Side-chain replacements in an antibody Fv modelled against an actinomycete N-acetyltransferase

The starting design was an antibody Fv placed with loops from both chains against an N-acetyltransferase from Actinomycetes, whose sequence here may represent a single domain. All structures and outcomes were computed from modelled complexes, and none was measured.

Target: MPTEIVDNSTESRFEILVDGRVAGFADYKLLPTKIVFTHTEVLREFEGQGLAGQLVKHALDASRDTGLKVSPLCPYVKRYIERHPDYQDLLSG

Starting design: VH: QVQLVQSGAEVKKPGASVKVSCKASGYTYTNAFIHWVRQAPGQGLEWMGRIRLKNGEPKYAPRLQDRVTMTRDTSTSTVYMELSSLRSEDTAVYYCARLPFAELDDYWGQGTTVTVSS VL: DVVMTQSPLSLPVTLGQPASISCKSSQSLVDEFGDAELHWFQQRPGQSPRRLIYKVSDRDSGVPDRFSGSGSGTDFTLKISRVEAEDVGVYYCMQVLQYPLTFGQGTRLEIK

Backbone model:
């Protein structure tokens, strides 16, 4: 089943879609100098498939080219960055 | 190397519109924010707004929001700023710029002179 | 809107001497994460602006270390430890805490 990740700017969240259905999301606030990730969730019926990791990786990759820093208020995003040092340069100092 | 190249100078009459282009070249611009800043002769800098390249979502200075439109064309890596209902006080140099927050460098276009005169 | 007020507006300086430019905001520029959202720009005669300093005190790539920024809350300073001829131009502070983004009026630095 194809997965797709989209930036839903109307809802201020990245969404991971499985077969066209929203399976999870990463909420954000967009400030002038930073992207603040506030909540990450994968819906119960889609748990156990590695979707949150795919979603967060995509969101961090998308953030890199914006020239904005990342503020990971969301515990999942914070832990993801801790486990993946290549993203530590995105953190506010 | 990232470069922002703007369209050439414009001379307009009051009441007309002007559309200035800003073409990006180099890498790392597909998800950037492009800002527009203008400078009237002998005056300081005024922020006009910015556009997010990935989705085309603009944010405008409230003073100009009724007259400014920003758009982008991802296939040509070009952004546009259109200012309508021109007045003599719109005479200025118009800059586009990539203004990243962190250790990435800023990049500015060369400026586009817009002259509004009868 | 956040009003940014620079002083002085005109700054004649002797070559080799220090220069100091003040920027004051109408409200604190410290965000909820503790970052102060203030940048400094230089515009040399006939050129586009360029950023010198981001986040109050962090120098951009290629900016000489004679430029330094400091400040907190509402009061910020750009210092040039020894002014050189190439430093002639107009200096702007800019707040990036909230939209609309706003510049100070500019400080024209000249060699006397």
């Amino acid at each position: 089943m194809p997965t797709e990740i989209v930036d839903n700017s109307t809802e201020s969240r990245f969404e991971i879609l499985v077969d066209g259905r929203v399976a999870g999301f990463a909420d954000y606030k967009l400030l002038p100098t930073k992207i603040v990730f506030t909540h990450t969730e994968v819906l119960r019926e889609f748990e156990g498939q590695g979707l949150a990791g795919q979603l967060v990786k995509h969101a961090l990759d998308a953030s890199r080219d914006t020239g904005l820093k990342v503020s990971p208020l969301c515990p999942y995003v914070k832990r993801y960055i801790e486990r993946h040092p290549d993203y530590q340069d995105l953190l506010s100092g | 190397q990232v470069q922002l190249v703007q369209s050439g100078a414009e001379v307009k009459k009051p009441g007309a519109s002007v559309k200035v282009s800003c073409k990006a070249s180099g890498y790392t611009y597909t998800n950037a924010f492009i800002h527009w800043v203008r400078q009237a002769p002998g005056q300081g800098l005024e922020w006009m707004g910015r556009i997010r390249l990935k989705n085309g979502e603009p944010k405008y200075a409230p003073r100009l929001q009724d007259r400014v439109t920003m758009t982008r064309d991802t296939s040509t890596s070009t952004v546009y700023m259109e200012l309508s209902s021109l007045r003599s006080e719109d005479t200025a140099v118009y800059y586009c710029a990539r203004l990243p927050f962190a250790e990435l460098d800023d990049y500015w276009g060369q400026g586009t002179t817009v002259t509004v005169s009868s | 809107d956040v009003v940014m007020t620079q002083s002085p507006l005109s700054l004649p300086v002797t070559l080799g001497q220090p220069a100091s430019i003040s920027c004051k905001s109408s409200q604190s520029l410290v965000d909820e994460f503790g970052d102060a959202e203030l940048h400094w720009f230089q515009q040399r005669p006939g050129q586009s602006p360029r950023r010198l300093i981001y986040k109050v005190s962090d120098r951009d790539s290629g900016v000489p270390d004679r430029f330094s920024g400091s400040g907190s809350g509402t009061d910020f300073t750009l210092k040039i430890s020894r002014v050189e001829a190439e430093d002639v131009g107009v200096y702007y502070c800019m707040q990036v805490l909230q939209y609309p983004l706003t510049f100070g009026q500019g400080t024209r630095l000249e060699i006397k």

Binder residues carry the prefix H: (heavy) or L: (light), and target residues have none. Numbering is sequential along each chain.

The light chain surrounded target K34 with three acids, L:D31, L:D35 and L:E37, while L:F33 lay across K34, V36, S71 and L73. L:Y99 and L:L101 met P32, and L:V96 met T33. On the heavy chain, H:F33 rested against L30 and L68, H:N31 against the helix bearing D65 and T66, and H:F101 against T33 and K69. Salt bridges joined H:R52 to D7 and H:E103 to K69.

1. H:F101->W with L:E37->A lowered predicted affinity sharply. In CDR-H3, the phenylalanine had contacted T33 and K69 and shared a backbone hydrogen bond with G67. In CDR-L1, the glutamate had hydrogen-bonded to T33 and paired with K34. Alanine cannot supply those polar interactions and tryptophan needs more room, but the design could not be placed reliably, so neither explanation could be checked.

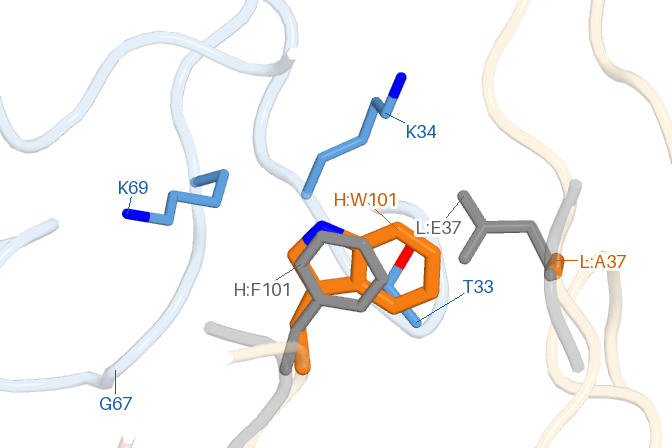
H:F101->W and L:E37->A are shown with old side chains in gray, new ones in orange, and target T33, K34, G67 and K69 in blue. These views use one predicted model apiece and draw its polar contacts as dashes; a bond that most other predictions lack is treated as absent in the text.

2. H:A102->R left predicted affinity essentially unchanged. This CDR-H3 alanine had touched only K69, whereas arginine extended along G67, L68, K69 and L90 and hydrogen-bonded to the backbones of R64 and L68. The cost of ordering and partly burying a long, charged side chain may have cancelled the added contacts. The starting design remained the running best.

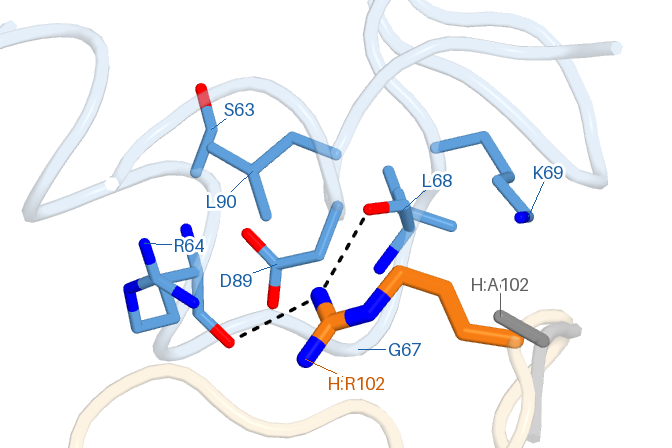
H:A102->R is shown with target R64, G67, L68, K69 and L90.

3. A large predicted loss followed H:F33->Y and L:K55->V. The CDR-H1 phenylalanine had sat against L30 and L68, while the CDR-L2 lysine only grazed G93. No dependable binding geometry emerged. A hydroxyl may be unwelcome beside the leucines, although its effect was not separated from that of the valine.

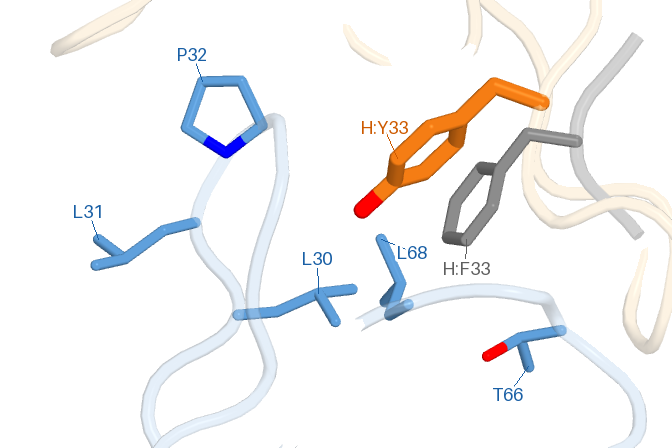
H:F33->Y appears beside target L30, L31, P32, T66 and L68.

4. With H:F101->H, predicted affinity fell. Histidine kept the contacts with T33 and K69, but the backbone hydrogen bond to G67 disappeared. The smaller, more polar ring probably made a poorer partner for the threonine methyl group and the hydrocarbon stem of the lysine.

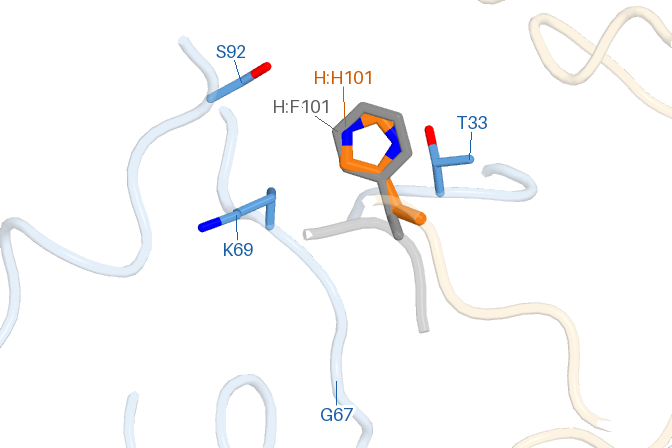
H:F101->H is drawn with target T33, G67, K69 and S92.

5. The modelled interface deteriorated with L:K55->H. Where lysine had skimmed G93, histidine leaned against K69. H:F101 gained contact with P32 and H:A102 a backbone hydrogen bond to G67, but H:E103 lost its salt bridge to K69. That charge pair may have been worth more than the contacts replacing it.

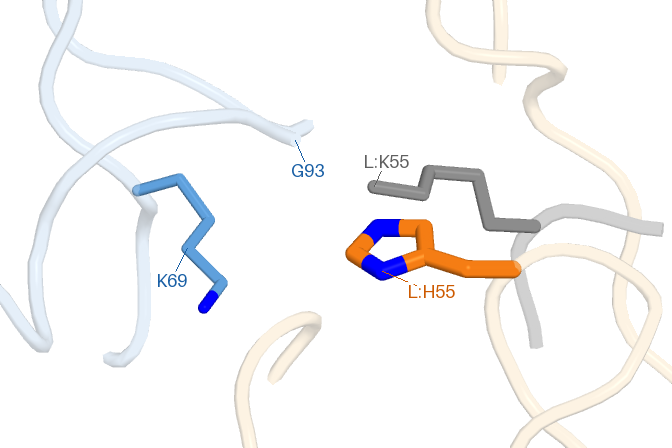
L:K55->H is shown near target K69 and G93.

6. Combining H:F101->W with L:E37->D was expected to hurt badly. The original residues had both engaged T33, with the glutamate also reaching K34, and the new complex was too uncertain to assign contacts. Aspartate keeps the charge but shortens the reach. Tryptophan, shared with design 1, was a plausible cause, yet both designs also removed the glutamate.

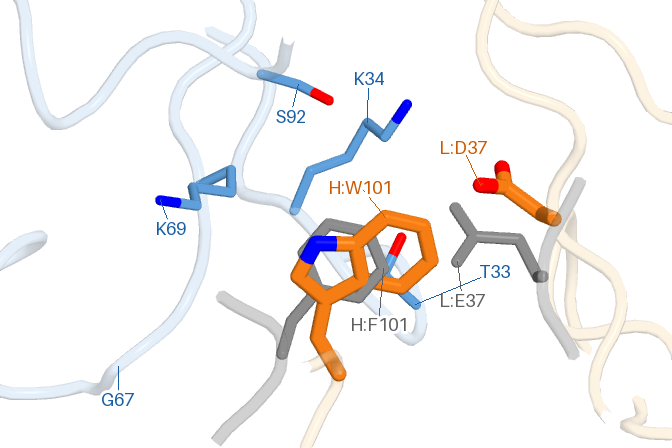
H:F101->W and L:E37->D appear with target T33, K34, G67, K69 and S92.

7. Predicted affinity was far lower with H:R52->P and L:L101->Y. The CDR-H2 arginine had paired with D7, and the CDR-L3 leucine had rested on P32. The Fv now lacked a well-defined placement. Proline removes the charge and restricts the backbone, while tyrosine adds bulk near P32, so either could have been responsible.

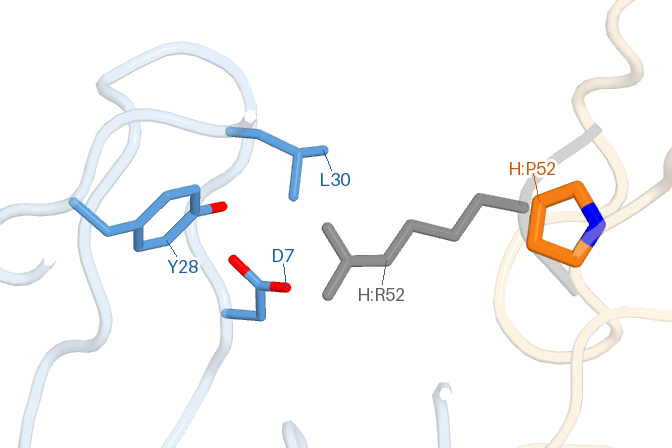
H:R52->P is drawn beside target D7, Y28 and L30.

8. H:T30->Y and H:F33->N, both in CDR-H1, brought a steep predicted loss. The threonine had lain at the edge of D65, and the phenylalanine had covered L30 and L68. Small, polar asparagine would be a poor match for those leucines, but with no trustworthy model of the complex, crowding by the tyrosine remained possible too.

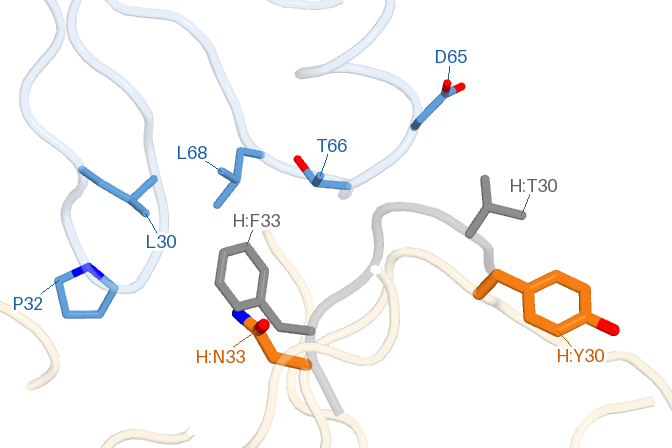
H:T30->Y and H:F33->N are shown with target L30, P32, D65, T66 and L68.

9. After L:F33->L and L:D35->E, predicted affinity fell markedly. In CDR-L1, the ring had spanned K34, V36, S71 and L73, and the aspartate had paired with K34. The new contacts could not be established. Although both replacements were conservative, the result suggested that ring shape, acid length or both mattered here. The running best was still the starting design.

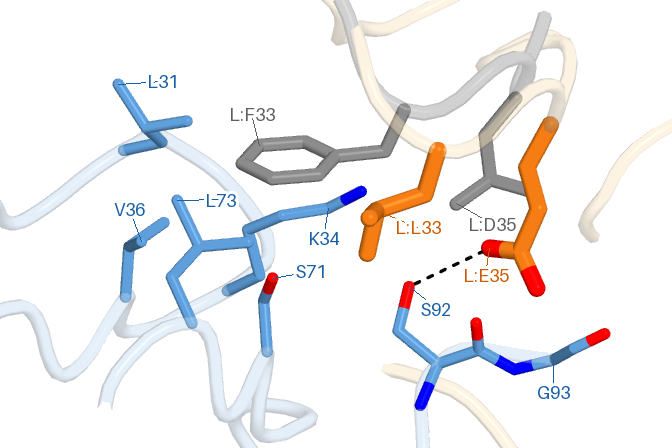
L:F33->L and L:D35->E appear with target K34, V36, S71 and L73.

10. With H:N55->H and L:Y99->F, predicted affinity rose. In CDR-H2, asparagine had only brushed S9, whereas histidine settled against D7. In CDR-L3, phenylalanine kept the tyrosine's contact with P32 and added L31. H:R50 also gained hydrogen bonds to the backbones of L31 and P32, while H:N31 lost contact with T66. Removing the hydroxyl may have let this target segment fit more closely, but neither replacement was tested alone. Both were carried forward in the new running best.

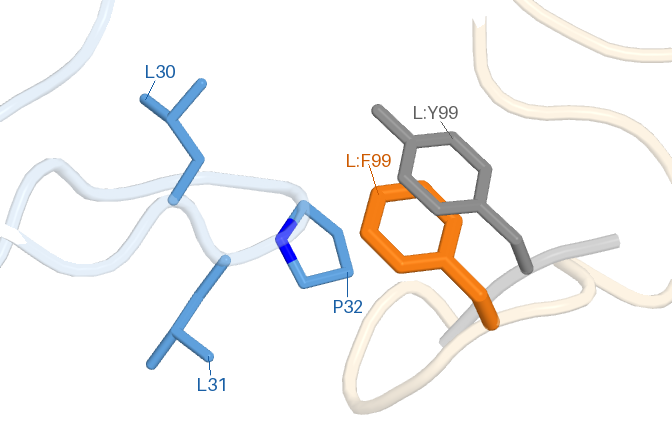
L:Y99->F is shown beside target L30, L31 and P32.

11. L:Q98->E gave a further predicted gain. Glutamine and glutamate alike made only marginal contact with P32 from CDR-L3, so local contacts did not explain the result. The visible changes lay in CDR-H1, where H:Y29 reached G67 and H:T30 formed a backbone hydrogen bond with D65, perhaps through a small shift of the Fv. This design became the running best.

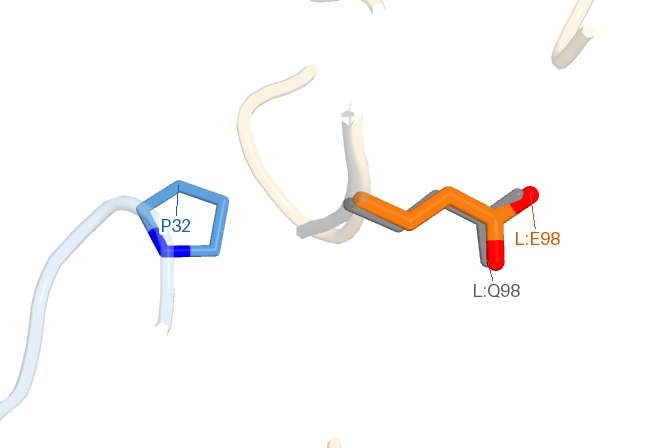
L:Q98->E is drawn with target P32.

12. H:A102->R, repeated on this running best, lowered predicted affinity. Arginine again added G67 and L68 to alanine's contact with K69, but its charge now sat near R64. K69 lost its salt bridge with H:E103 and lay close to L:K55, and the new H:Y29 and H:T30 contacts vanished, although H:A32 bonded to the D65 backbone. Repulsion and displaced contacts plausibly explained the difference from design 2.

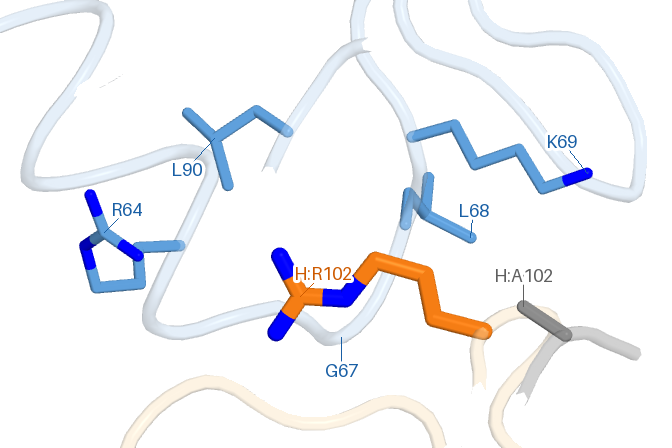
H:A102->R appears among target R64, G67, L68, K69 and L90.

13. H:E57->N with H:L104->G made the modelled interface deteriorate severely. The CDR-H2 glutamate had no consistent partner, and asparagine scarcely reached S9. In CDR-H3, glycine gave up leucine's contact with G67. H:Y29 and H:T30 also disengaged from the region of D65 and G67, and new contacts from H:R52 to T66 and L:D35 to S92 did not compensate. Lost packing and a looser CDR-H3 were a plausible cause, though the glycine was not tested separately.

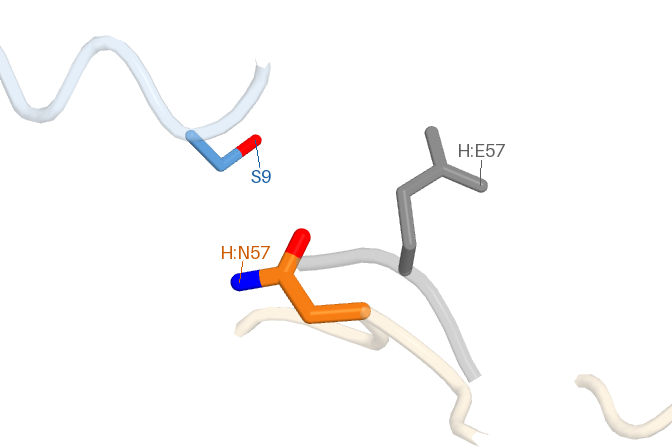
H:E57->N is shown near target S9.

14. Predicted affinity was much lower with H:F33->I alone. Isoleucine retained L68 but exchanged L30 for T66. Its neighbours H:T30 and H:N31 lost their backbone hydrogen bonds to D65, and H:Y29 left G67. Gains elsewhere, including a hydrogen bond from H:E57 to S9, were insufficient. The site appeared to need the reach and flat shape of phenylalanine as well as its hydrophobicity.

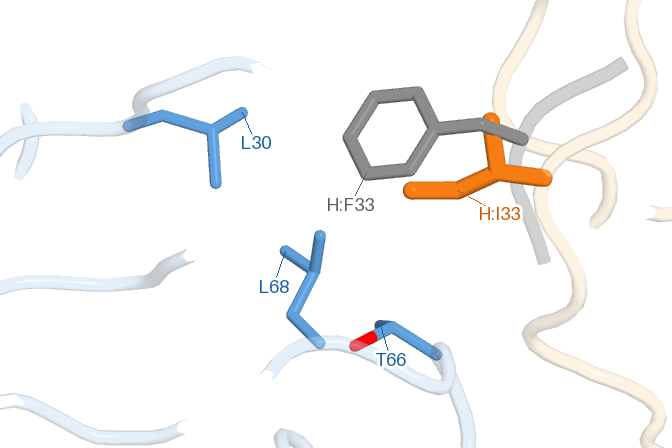
H:F33->I is drawn with target L30, T66 and L68.

15. H:A102->R together with L:L101->F produced a predicted loss. Phenylalanine met P32 as leucine had. Arginine reached beyond K69 to G67, L68 and L90 and hydrogen-bonded to the backbone of R64, but again approached that residue's positive charge. H:Y29 lost G67, and H:T30 and H:N31 lost their bonds to D65. The resemblance to design 12 pointed to the arginine without excluding the phenylalanine.

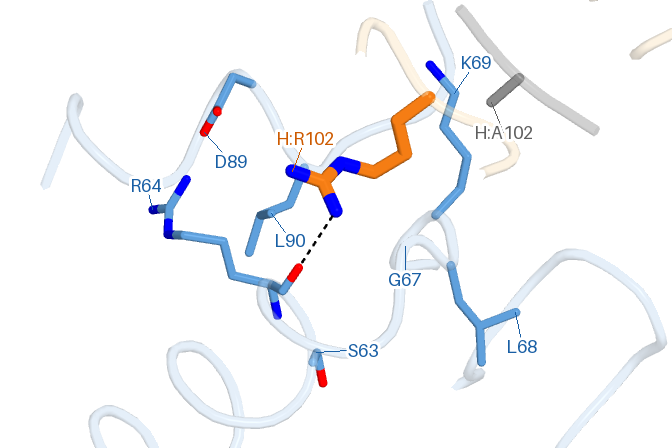
H:A102->R is shown alongside target R64, G67, L68, K69 and L90.

Design 11 was the best overall, carrying H:N55->H, L:Y99->F and L:Q98->E. Its predicted affinity was far higher than that of the starting design, and its interface was modelled with moderate confidence.

Final design: VH: QVQLVQSGAEVKKPGASVKVSCKASGYTYTNAFIHWVRQAPGQGLEWMGRIRLKHGEPKYAPRLQDRVTMTRDTSTSTVYMELSSLRSEDTAVYYCARLPFAELDDYWGQGTTVTVSS VL: DVVMTQSPLSLPVTLGQPASISCKSSQSLVDEFGDAELHWFQQRPGQSPRRLIYKVSDRDSGVPDRFSGSGSGTDFTLKISRVEAEDVGVYYCMQVLEFPLTFGQGTRLEIK

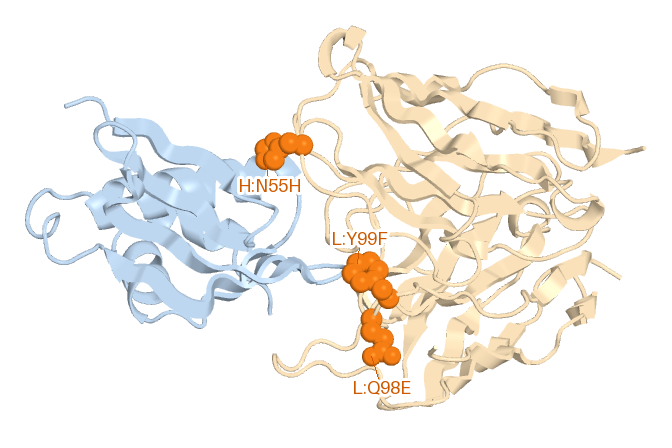
The whole final complex is shown with the target in pale blue, the binder in pale orange, and side chains that differ from the start as orange spheres.

Overall, the predictions favored nonpolar rings on the target's hydrophobic patches: H:F33 on L30 and L68, H:F101 on T33, L:F33 around V36 and L73, and L:F99 on L31 and P32. Single replacements supported the heavy-chain pair most directly. The favored design also met the target's lysines with acids, using L:D31, L:D35 and L:E37 for K34 and H:E103 for K69. It held H:H55 against D7, H:L104 against G67, H:R50 on the backbone of L31 and P32, and the CDR-H1 backbone on D65, while L:E98 seemed to help indirectly. The predictions disfavored isoleucine in place of H:F33, histidine in place of H:F101 or L:K55, and positive charge near R64, where the small H:A102 sufficed. Added contacts were not expected to help when they came at the cost of the K69 salt bridge or the backbone bonds to D65.